# Designing a minibinder against a CopG family transcriptional regulator

The target was a CopG family transcriptional regulator from the TACK group.

Target sequence, possibly a single domain of the protein: MEKKRGADRTGIRALLGPPEKEEKVEKGEVEKPEVREEPEVREVDLIGRAVDMALRMPRVTIHSPITSAFVRYMKAKDPGFDISGFLRDIVERGIMDRNPDIYRKVMEELRRRKVKEVEERLGIRG

Starting binder, 77 residues: SEEEEEDEGSAAARRRRLRRAFRRFRALIRLVRANKRRGGSERTYRRLLLRAIEVIDEAPFPQDLSFDEFIDAFLAA

Predicted complex (target, then binder):
Amino acid sequence: MEKKRGADRTGIRALLGPPEKEEKVEKGEVEKPEVREEPEVREVDLIGRAVDMALRMPRVTIHSPITSAFVRYMKAKDPGFDISGFLRDIVERGIMDRNPDIYRKVMEELRRRKVKEVEERLGIRG
Amino acid sequence: SEEEEEDEGSAAARRRRLRRAFRRFRALIRLVRANKRRGGSERTYRRLLLRAIEVIDEAPFPQDLSFDEFIDAFLAA
Repeated sequence: MEKKRGADRTGIRALLGPPEKEEKVEKGEVEKPEVREEPEVREVDLIGRAVDMALRMPRVTIHSPITSAFVRYMKAKDPGFDISGFLRDIVERGIMDRNPDIYRKVMEELRRRKVKEVEERLGIRG
Repeated sequence: SEEEEEDEGSAAARRRRLRRAFRRFRALIRLVRANKRRGGSERTYRRLLLRAIEVIDEAPFPQDLSFDEFIDAFLAA
């Protein structure tokens, strides 16, 4: 009789179902395992994933009529104007000014991944 | 319509710059390999390798060529 299994709901409860899972938390053995992770460890994982995606698709697109009009004016005035270099410099400096720690971590991870890729694909270290 | 020469000239200029980037990259990789063969310092190895990566990042191509695409094209050549 001990485990009247009625427990869980077998038939009756499915409706309520939703919360039982949380109630099953008495599997309790796992109350919130990942919450125990330090924020720094999660940040490292997120940076790594973001860098991995950026290496496959480094282009970012924005909708900015002001930006578009400005660079079109500059190019018309100076056909040698480097739109991509100009925008990259401004945006990356702005990122660095607002988030210097994340900027540095992303830059270091990008460099690490590029070094590793060259070593592997060209057989330099192995 | 009449400026087609400039468009074609720009494409030719981009191809020349890409070929130049390939030659510079290859030369730096040869230096990396030579440094490794003669037991050169880890500092020199890393400096040369990072310079080679800068050649890719500084290459004046359309933004359509990513780092991975450069390596793919280099290995195919």

All structures were computed models, and all binding outcomes were predictions drawn from them rather than measurements.

## Contacts across the three helices and the loop

Trial 1 combined F25L, Q63L and F67A, and the variant was predicted to be strongly destabilizing for binding relative to the starting design, the first baseline. In that design, the binder's Phe25 in helix 1 lay against the target's Val118 and Leu122, while Phe67 in helix 3 covered Lys114, Glu117 and Val118. Gln63 in helix 2 hydrogen-bonded to the target's Ser84 and, through backbone, to Arg59. The variant could not be placed reliably on the target. Removing both rings around Val118 may have hollowed out the interface, but the loss of the polar glutamine could not be separated from that.

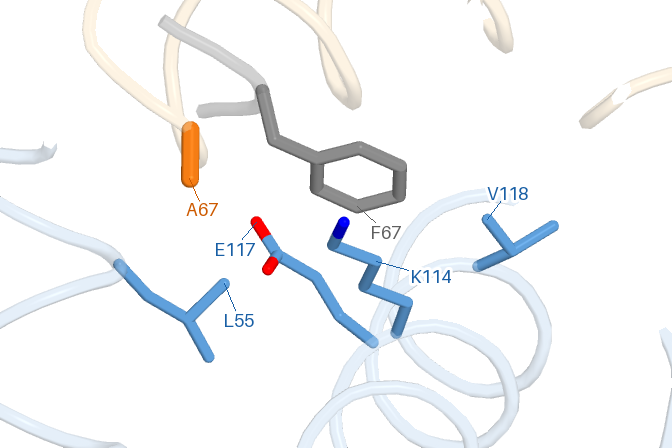
F67A on the earlier design's pose, with the old side chain gray, the new one orange, and the target's Leu55, Lys114, Glu117 and Val118 blue. Only one of the repeated predictions is pictured each time, with dashes for its possible hydrogen bonds; a bond that most other predictions lack is treated as absent in the text.

In trial 2, adding R33L, D64Q and F67T to the binder was expected to make binding weaker. Arg33 in helix 1 had hydrogen-bonded to the backbone of the target's Leu122, whereas leucine could only rest against Ile124. In the binder's loop, Asp64 had formed a salt bridge with the target's Arg59, and the neutral glutamine merely grazed Pro58. Thr67 scarcely reached Lys114 and Glu117. The binder's Leu75 also left Arg121, although Asp68 gained a salt bridge to that residue and Ile71 met Val118. These gains apparently fell short of what was lost.

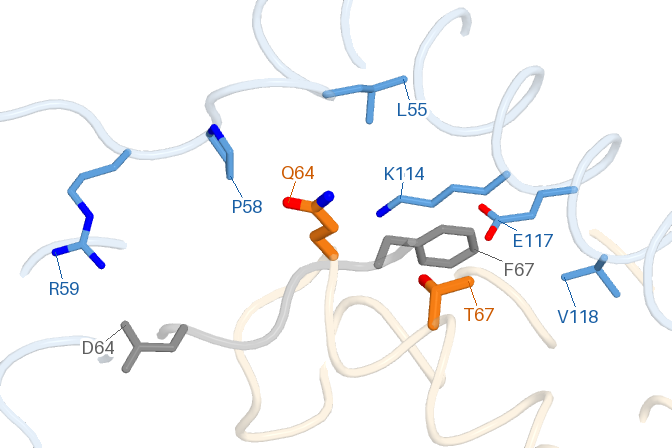
F67T and D64Q, shown with the target's Leu55, Pro58, Arg59, Lys114, Glu117 and Val118.

Trial 3 introduced E42Q, D64N and S66F, and the binder's computed hold on the target was neither tighter nor looser. At binder position 42 in helix 2, a salt bridge to the target's Arg125 became a hydrogen bond. Asn64 gave up the bridge to Arg59 and hydrogen-bonded to Lys114 instead. Ser66, also in the loop, had brushed the target's Leu55 and Pro58, but the phenylalanine found no lasting partner. Amides can still hydrogen-bond without a charge, which may explain why the combination was tolerated. The baseline stayed as it was.

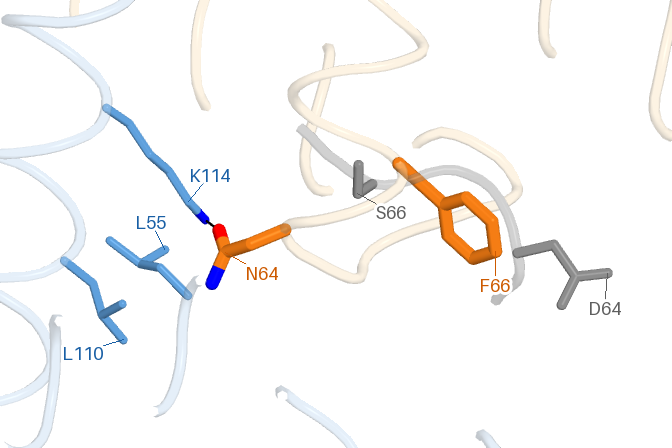
D64N and S66F, with the old binder laid onto the new pose, beside the target's Leu55, Leu110 and Lys114.

The variant in trial 4 carried Y45F, D57Q and D72Q, and was predicted to be severely destabilizing for binding. The binder's Tyr45 in helix 2 had hydrogen-bonded to the target's Glu119 and Arg125 while lying against Ile124 and Arg125. Asp57 in helix 2 had paired with the target's Lys114, and Asp72 in helix 3 with Arg121. No dependable bound arrangement emerged for the variant. The side chains kept roughly their size but lost a hydroxyl or a charge, which suggested that these polar groups mattered collectively.

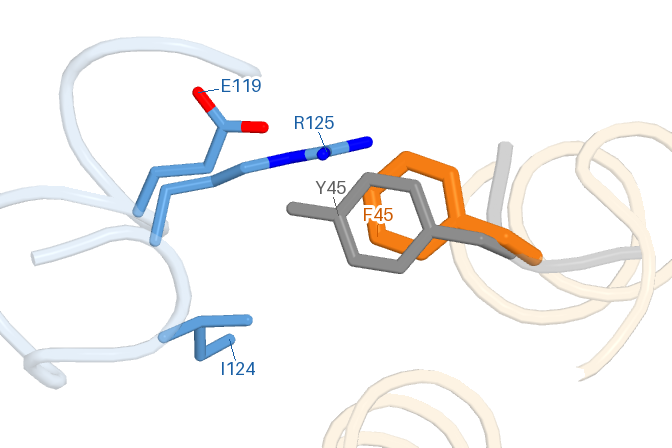
Y45F on the earlier design's pose, with the target's Glu119, Ile124 and Arg125.

Trial 5 added E42Q, F67H and D72E, which together were expected to weaken binding. This time the binder's Gln42 had no persistent contact with the target. His67 still lay against the target's Lys114 but no longer covered Glu117 or Val118. Glu72 preserved the salt bridge to Arg121, and Tyr45 picked up a contact with Gly126. Histidine is smaller and more polar than phenylalanine, so poorer coverage of Val118 was a plausible cause, though the lost link to Arg125 could also have contributed.

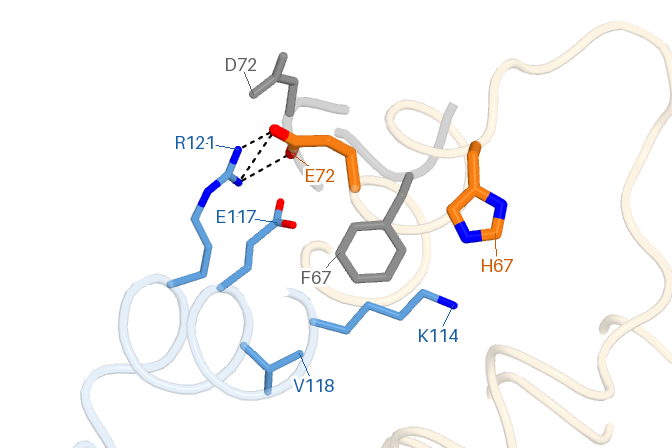
F67H and D72E beside the target's Lys114, Glu117, Val118 and Arg121.

## The loop, helix 1 and helix 2

With E4A, L28H and S66T in trial 6, the modelled hold on the target was tighter. Binder positions 4 and 28, both in helix 1, made no lasting target contact before or after. At position 66, the serine's glancing touch gave way to threonine packing against the target's Pro58. Threonine adds a methyl group to serine, which suits the nonpolar ring of a proline, although this trial alone could not credit it with the gain. All three substitutions entered the new baseline.

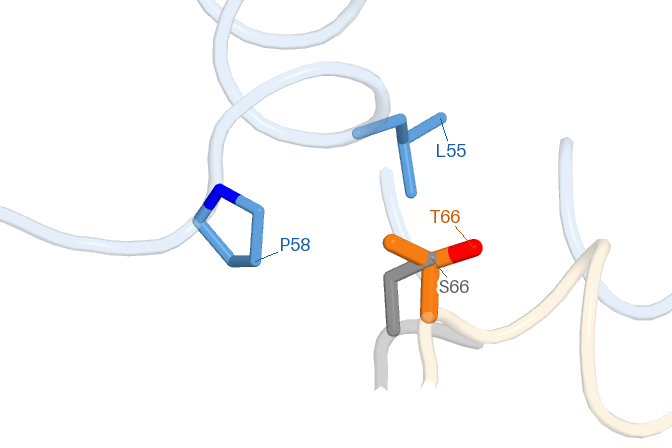
S66T next to the target's Leu55 and Pro58.

Trial 7 made the single substitution R19Q, which was predicted to be neutral for binding. Neither arginine nor glutamine at this helix 1 position engaged the target. Hydrogen bonds appeared elsewhere, from the binder's Lys36 to the backbone of the target's Ile124 and from Tyr45 to Arg125, but brought no clear benefit. The substitution was not kept.

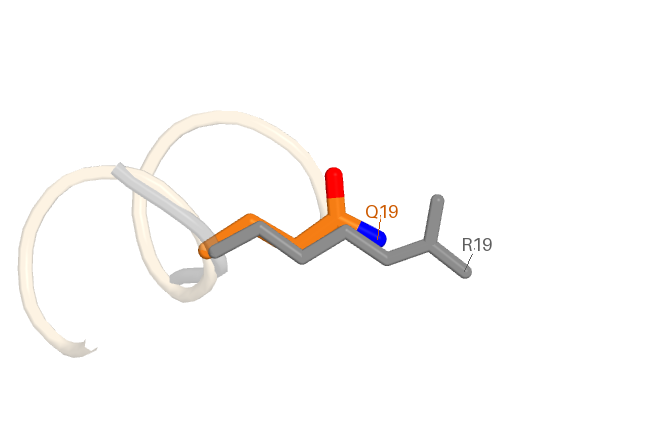
R19Q, with the old binder laid onto the new pose and no target residue near enough to draw.

In trial 8, adding I29Y was expected to make binding much weaker. Ile29 in the binder's helix 1 had nestled against the target's Leu122 and Ile124. Tyrosine kept those contacts and hydrogen-bonded to the Leu122 backbone, while the binder's Arg33 lost its own bond to that backbone. Asp68 gained a salt bridge with the target's Arg121. The larger ring may have displaced Arg33 and crowded a site better suited to a compact aliphatic residue. A new hydrogen bond was thus no guarantee of a better design.

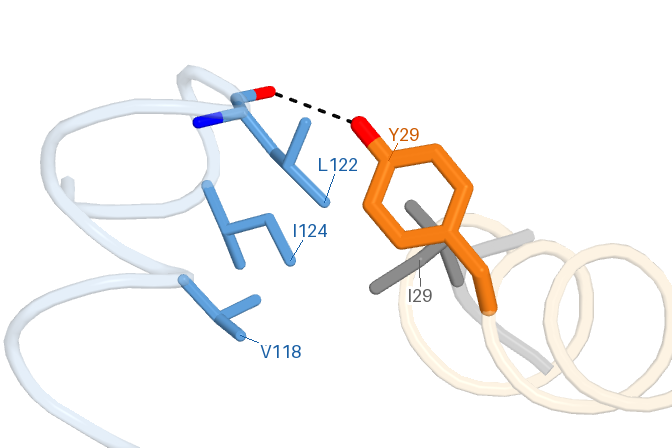
I29Y among the target's Val118, Leu122 and Ile124.

Trial 9 brought together K36E, Y45I and L49F, and the predicted hold on the target was far looser. In the baseline, the binder's Lys36 in helix 1 hydrogen-bonded to the backbone of the target's Arg125. In helix 2, Tyr45 hydrogen-bonded to Glu119, and Leu49 sat against Val118 and Glu119. The variant yielded no trustworthy complex, so the reasons could only be inferred. Glutamate cannot donate a hydrogen bond as lysine does, isoleucine lacks a hydroxyl, and phenylalanine may have been too bulky for the leucine's place.

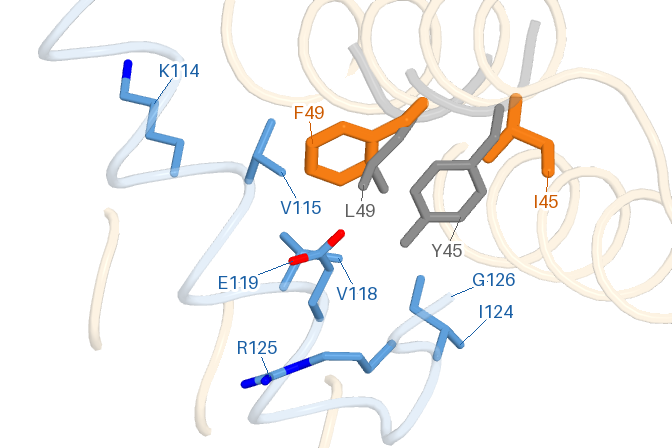
L49F and Y45I on the earlier design's pose, with the target's Lys114, Val115, Val118, Glu119, Ile124, Arg125 and Gly126.

## Around the target's Glu117, Val118 and Arg121

The variant in trial 10 carried D7R, I56V and D68S, and was predicted to be stabilizing for binding. Binder positions 7 in helix 1 and 56 in helix 2 had no regular target partner in either form. Asp68 in helix 3, however, had placed a negative charge close to the target's Glu117. Serine removed that repulsion and hydrogen-bonded to Glu117, with a further bond through backbone to Arg121, although the binder's Phe67 lost its contact with Glu117. Exchanging a like-charge pair for a hydrogen bond was the likeliest explanation, but D68S was not tested alone. The three substitutions were carried forward as the baseline.

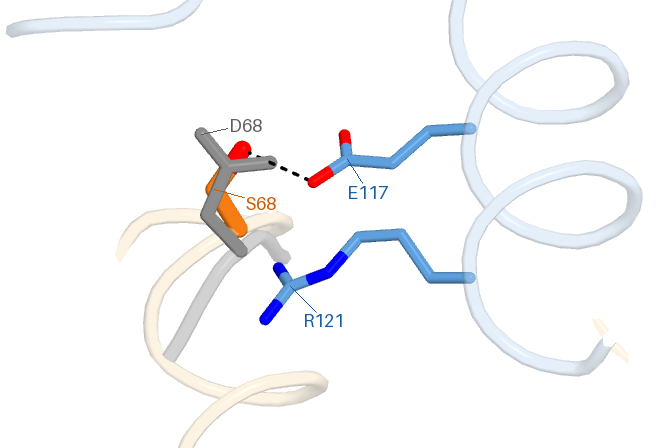
D68S with the target's Glu117 and Arg121.

For trial 11, adding I71L was expected to leave binding about the same. Ile71 in the binder's helix 3 had rested on the target's Arg121, and leucine reached Glu117 as well. Both charged residues have aliphatic stems, and either isomer seemed able to lie along them. The baseline kept isoleucine.

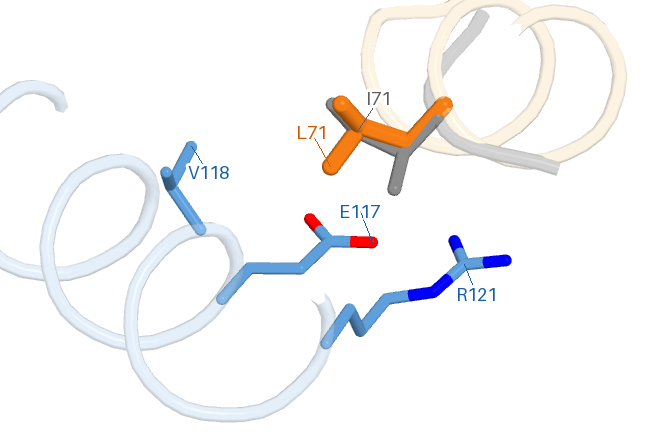
I71L, with the old binder laid onto the new pose, near the target's Glu117, Val118 and Arg121.

Trial 12 tested F25I alone, and the computed hold on the target became much looser. The binder's Phe25 had reached the target's Val118 and Leu122, whereas isoleucine kept steady contact with neither. The binder's Leu50 also lost Val115. In helix 3, Phe74 and Leu75 gained contacts with Leu122, and Phe67 regained Glu117, without making up the loss. Hydrophobic character alone was evidently insufficient here: the shorter, branched side chain probably lacked the reach and broad face of the ring.

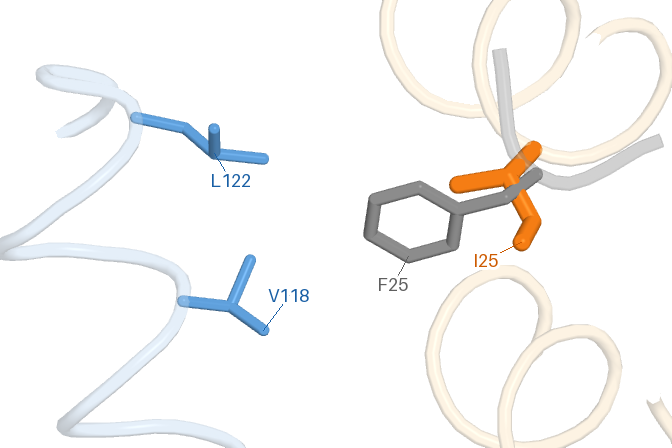
F25I beside the target's Val118 and Leu122.

## The loop and the length of helix 2

Trial 13 made the reversion T66S, which was predicted to be destabilizing for binding. In the baseline, the binder's Thr66 lay against the target's Arg56 and Pro58, and serine maintained neither contact. Because only a methyl group differed, this trial isolated its value and supported the view that S66T had contributed in trial 6. Since the phenylalanine of trial 3 had also failed to engage, the site seemed to call for a particular fit more than for bulk. Threonine stayed.

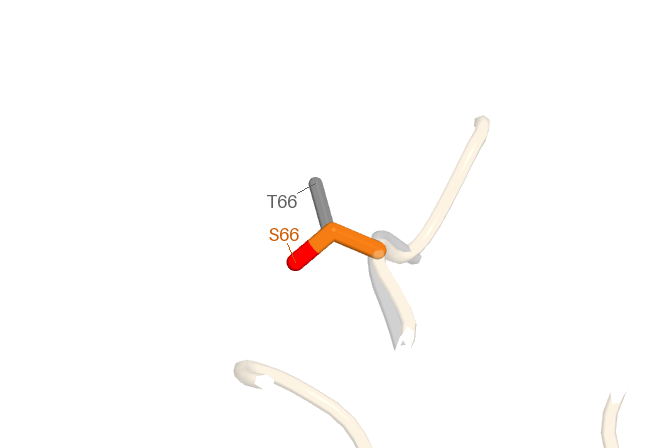
T66S, with the old binder laid onto the new pose and no target residue within drawing range.

In trial 14, adding R33V, Y45W and I53L was expected to weaken binding greatly. The binder's Val33 could not keep the arginine's hydrogen bond to the target's Leu122 backbone and only skimmed Ile124. Trp45 lost the tyrosine's bond to Glu119 and its packing on Ile124, retaining just a faint touch on Glu119. Leu53, like the isoleucine before it, lay against the target's Lys114 and Val115.

Other contacts shifted too. The binder's Phe25, Leu49 and Leu50 lost Val118, Glu119 and Val115, respectively. In exchange, Lys36 bonded to the Arg125 backbone, Arg46 formed a salt bridge with Glu119, and Phe67 met Glu117. Positions 33 and 45 were the more likely sources of harm, though neither was isolated.

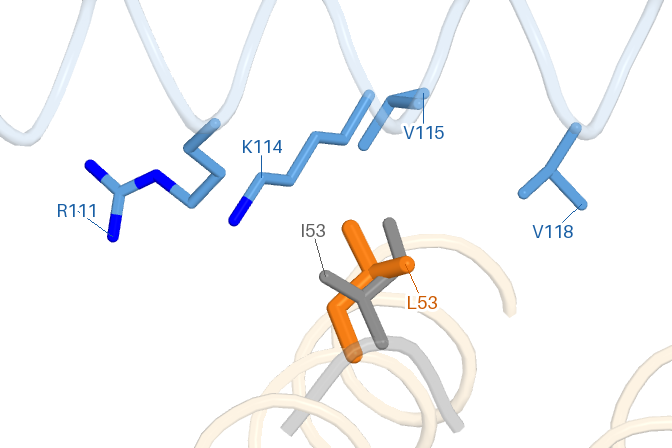
I53L with the target's Arg111, Lys114, Val115 and Val118.

With P60A in trial 15, the binder's predicted hold on the target was tighter. Neither residue at this helix 2 position had a steady target contact. The neighbouring Phe61, however, now settled against the target's Ser84, Gly85 and Arg88, while the binder's Leu50 lost contact with Val115. Proline restricts the backbone and lacks an amide hydrogen, so alanine may have let this stretch adjust and present the ring to the target. P60A joined the baseline.

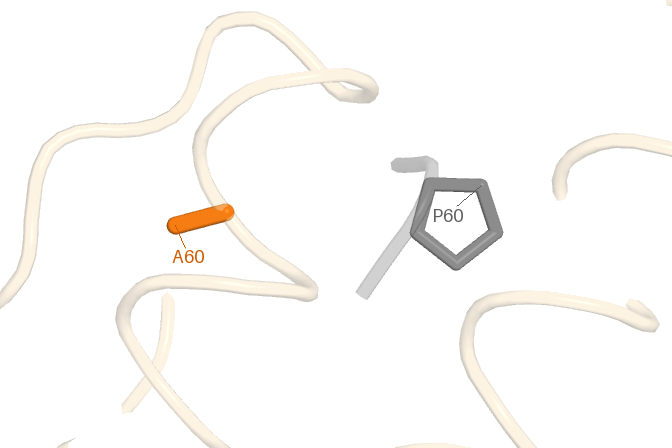
P60A, with the old binder laid onto the new pose and no target residue close enough to show.

Trial 16 examined Q63L by itself, and the variant was predicted to be neutral for binding. The binder's Gln63 no longer made the hydrogen bonds seen in the starting design, and leucine found no partner either. Phe74 lost contact with the target's Leu122 at no evident cost. This pointed toward the phenylalanine substitutions as the problem in trial 1, but only tentatively, since the baseline had changed. Glutamine was retained.

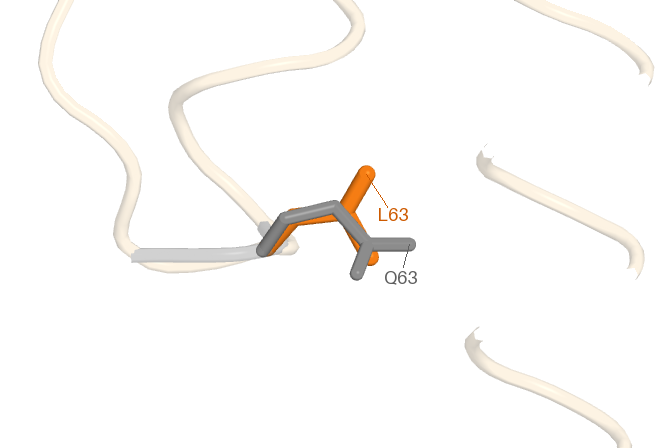
Q63L, with no target residue near enough to be drawn.

In trial 17, adding P62K was expected to make binding tighter. Neither proline nor lysine at this helix 2 position engaged the target, and the binder's Phe25 and Phe74 lost contacts with the target's Val118 and Leu122, respectively. The contacts therefore did not explain the gain. Replacing another proline may have favored the local helical shape. The variant became the baseline.

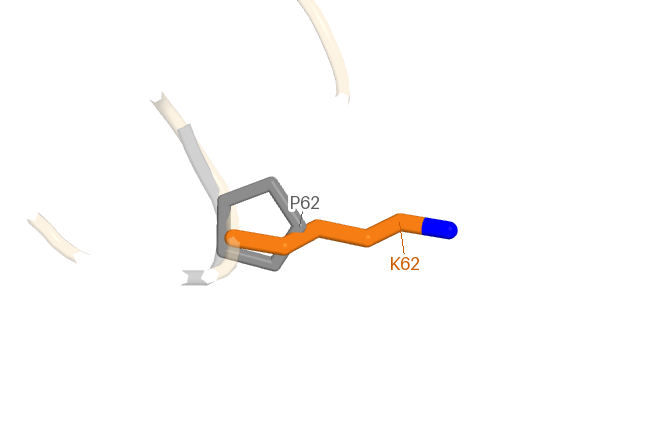
P62K, with no target residue in drawing range.

Trial 18 reversed a charge with R46E, and the modelled hold on the target was essentially unchanged. Arg46 in the binder's helix 2 had only brushed the target's Arg111. Glutamate might have paired with that arginine but made no lasting contact, while the binder's Phe25 regained Val118. Opposite charges apparently offered little when they did not meet, and the substitution was dropped.

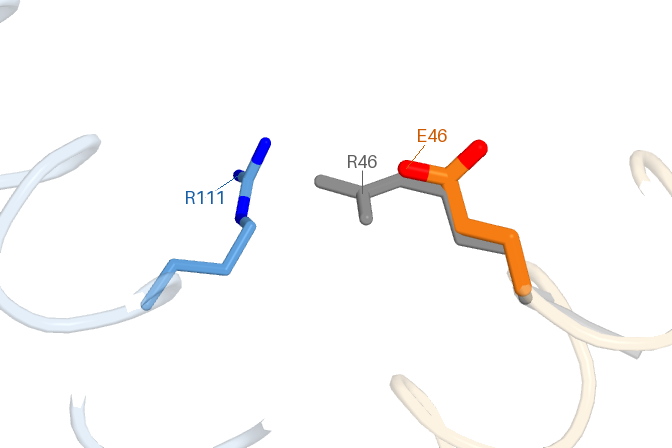
R46E near the target's Arg111.

The variant in trial 19 carried E58Y and was predicted to be neutral for binding. Glu58 in the binder's helix 2 had formed a salt bridge with the target's Arg88, and tyrosine put no steady contact in its place. That bridge seemed to contribute little, perhaps because exposed ion pairs compete with water. The baseline kept glutamate.

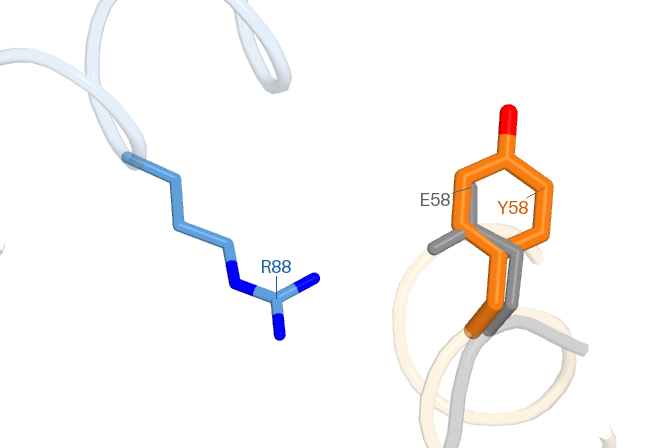
E58Y near the target's Arg88.

## The complete interface

The best design was the baseline from trial 17, carrying E4A, D7R, L28H, I56V, P60A, P62K, S66T and D68S. It was predicted to bind far better than the starting design, with a confidently modelled interface.

Final binder: SEEAEEREGSAAARRRRLRRAFRRFRAHIRLVRANKRRGGSERTYRRLLLRAIEVVDEAAFKQDLTFSEFIDAFLAA

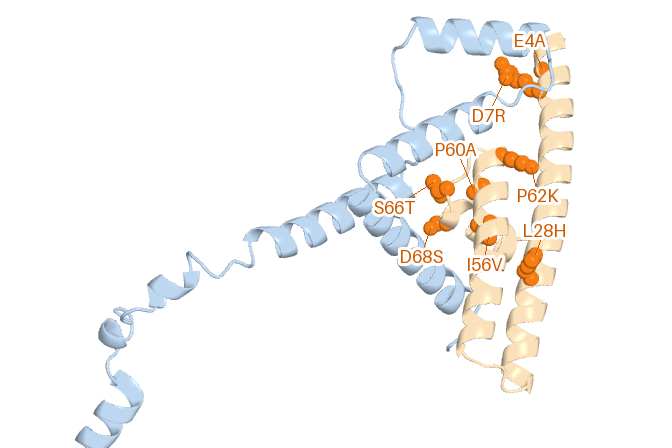
The whole final complex, with the target pale blue, the binder pale orange, and side chains that differ from the start as orange spheres.

The predictions favored a closely fitted nonpolar surface against the target's Val115, Val118, Leu122 and Ile124. Single substitutions supported the binder's Phe25 over isoleucine and Ile29 over tyrosine. Phe67, Leu49 and Ile53 completed that surface, and every combination that replaced Phe67 fared worse. Position 71 accepted isoleucine or leucine against the target's Arg121.

Around this core, the models favored keeping Arg33 for the target's Leu122 backbone and Tyr45 for Glu119 and Arg125, along with acids at binder positions 57 and 72 for Lys114 and Arg121, although that evidence came mostly from combined substitutions. The acids at positions 42, 58 and 64 appeared more negotiable. A small hydroxyl side chain at position 68 suited the target's Glu117, and threonine at position 66 suited Pro58. Alanine at position 60 and lysine at position 62 were preferred to proline, with Phe61 lying against the target's Ser84, Gly85 and Arg88.

On these predictions, the things to avoid were shrinking the core aromatic residues, adding bulk at position 29, removing several polar anchors at once, and placing a negative charge beside the target's Glu117.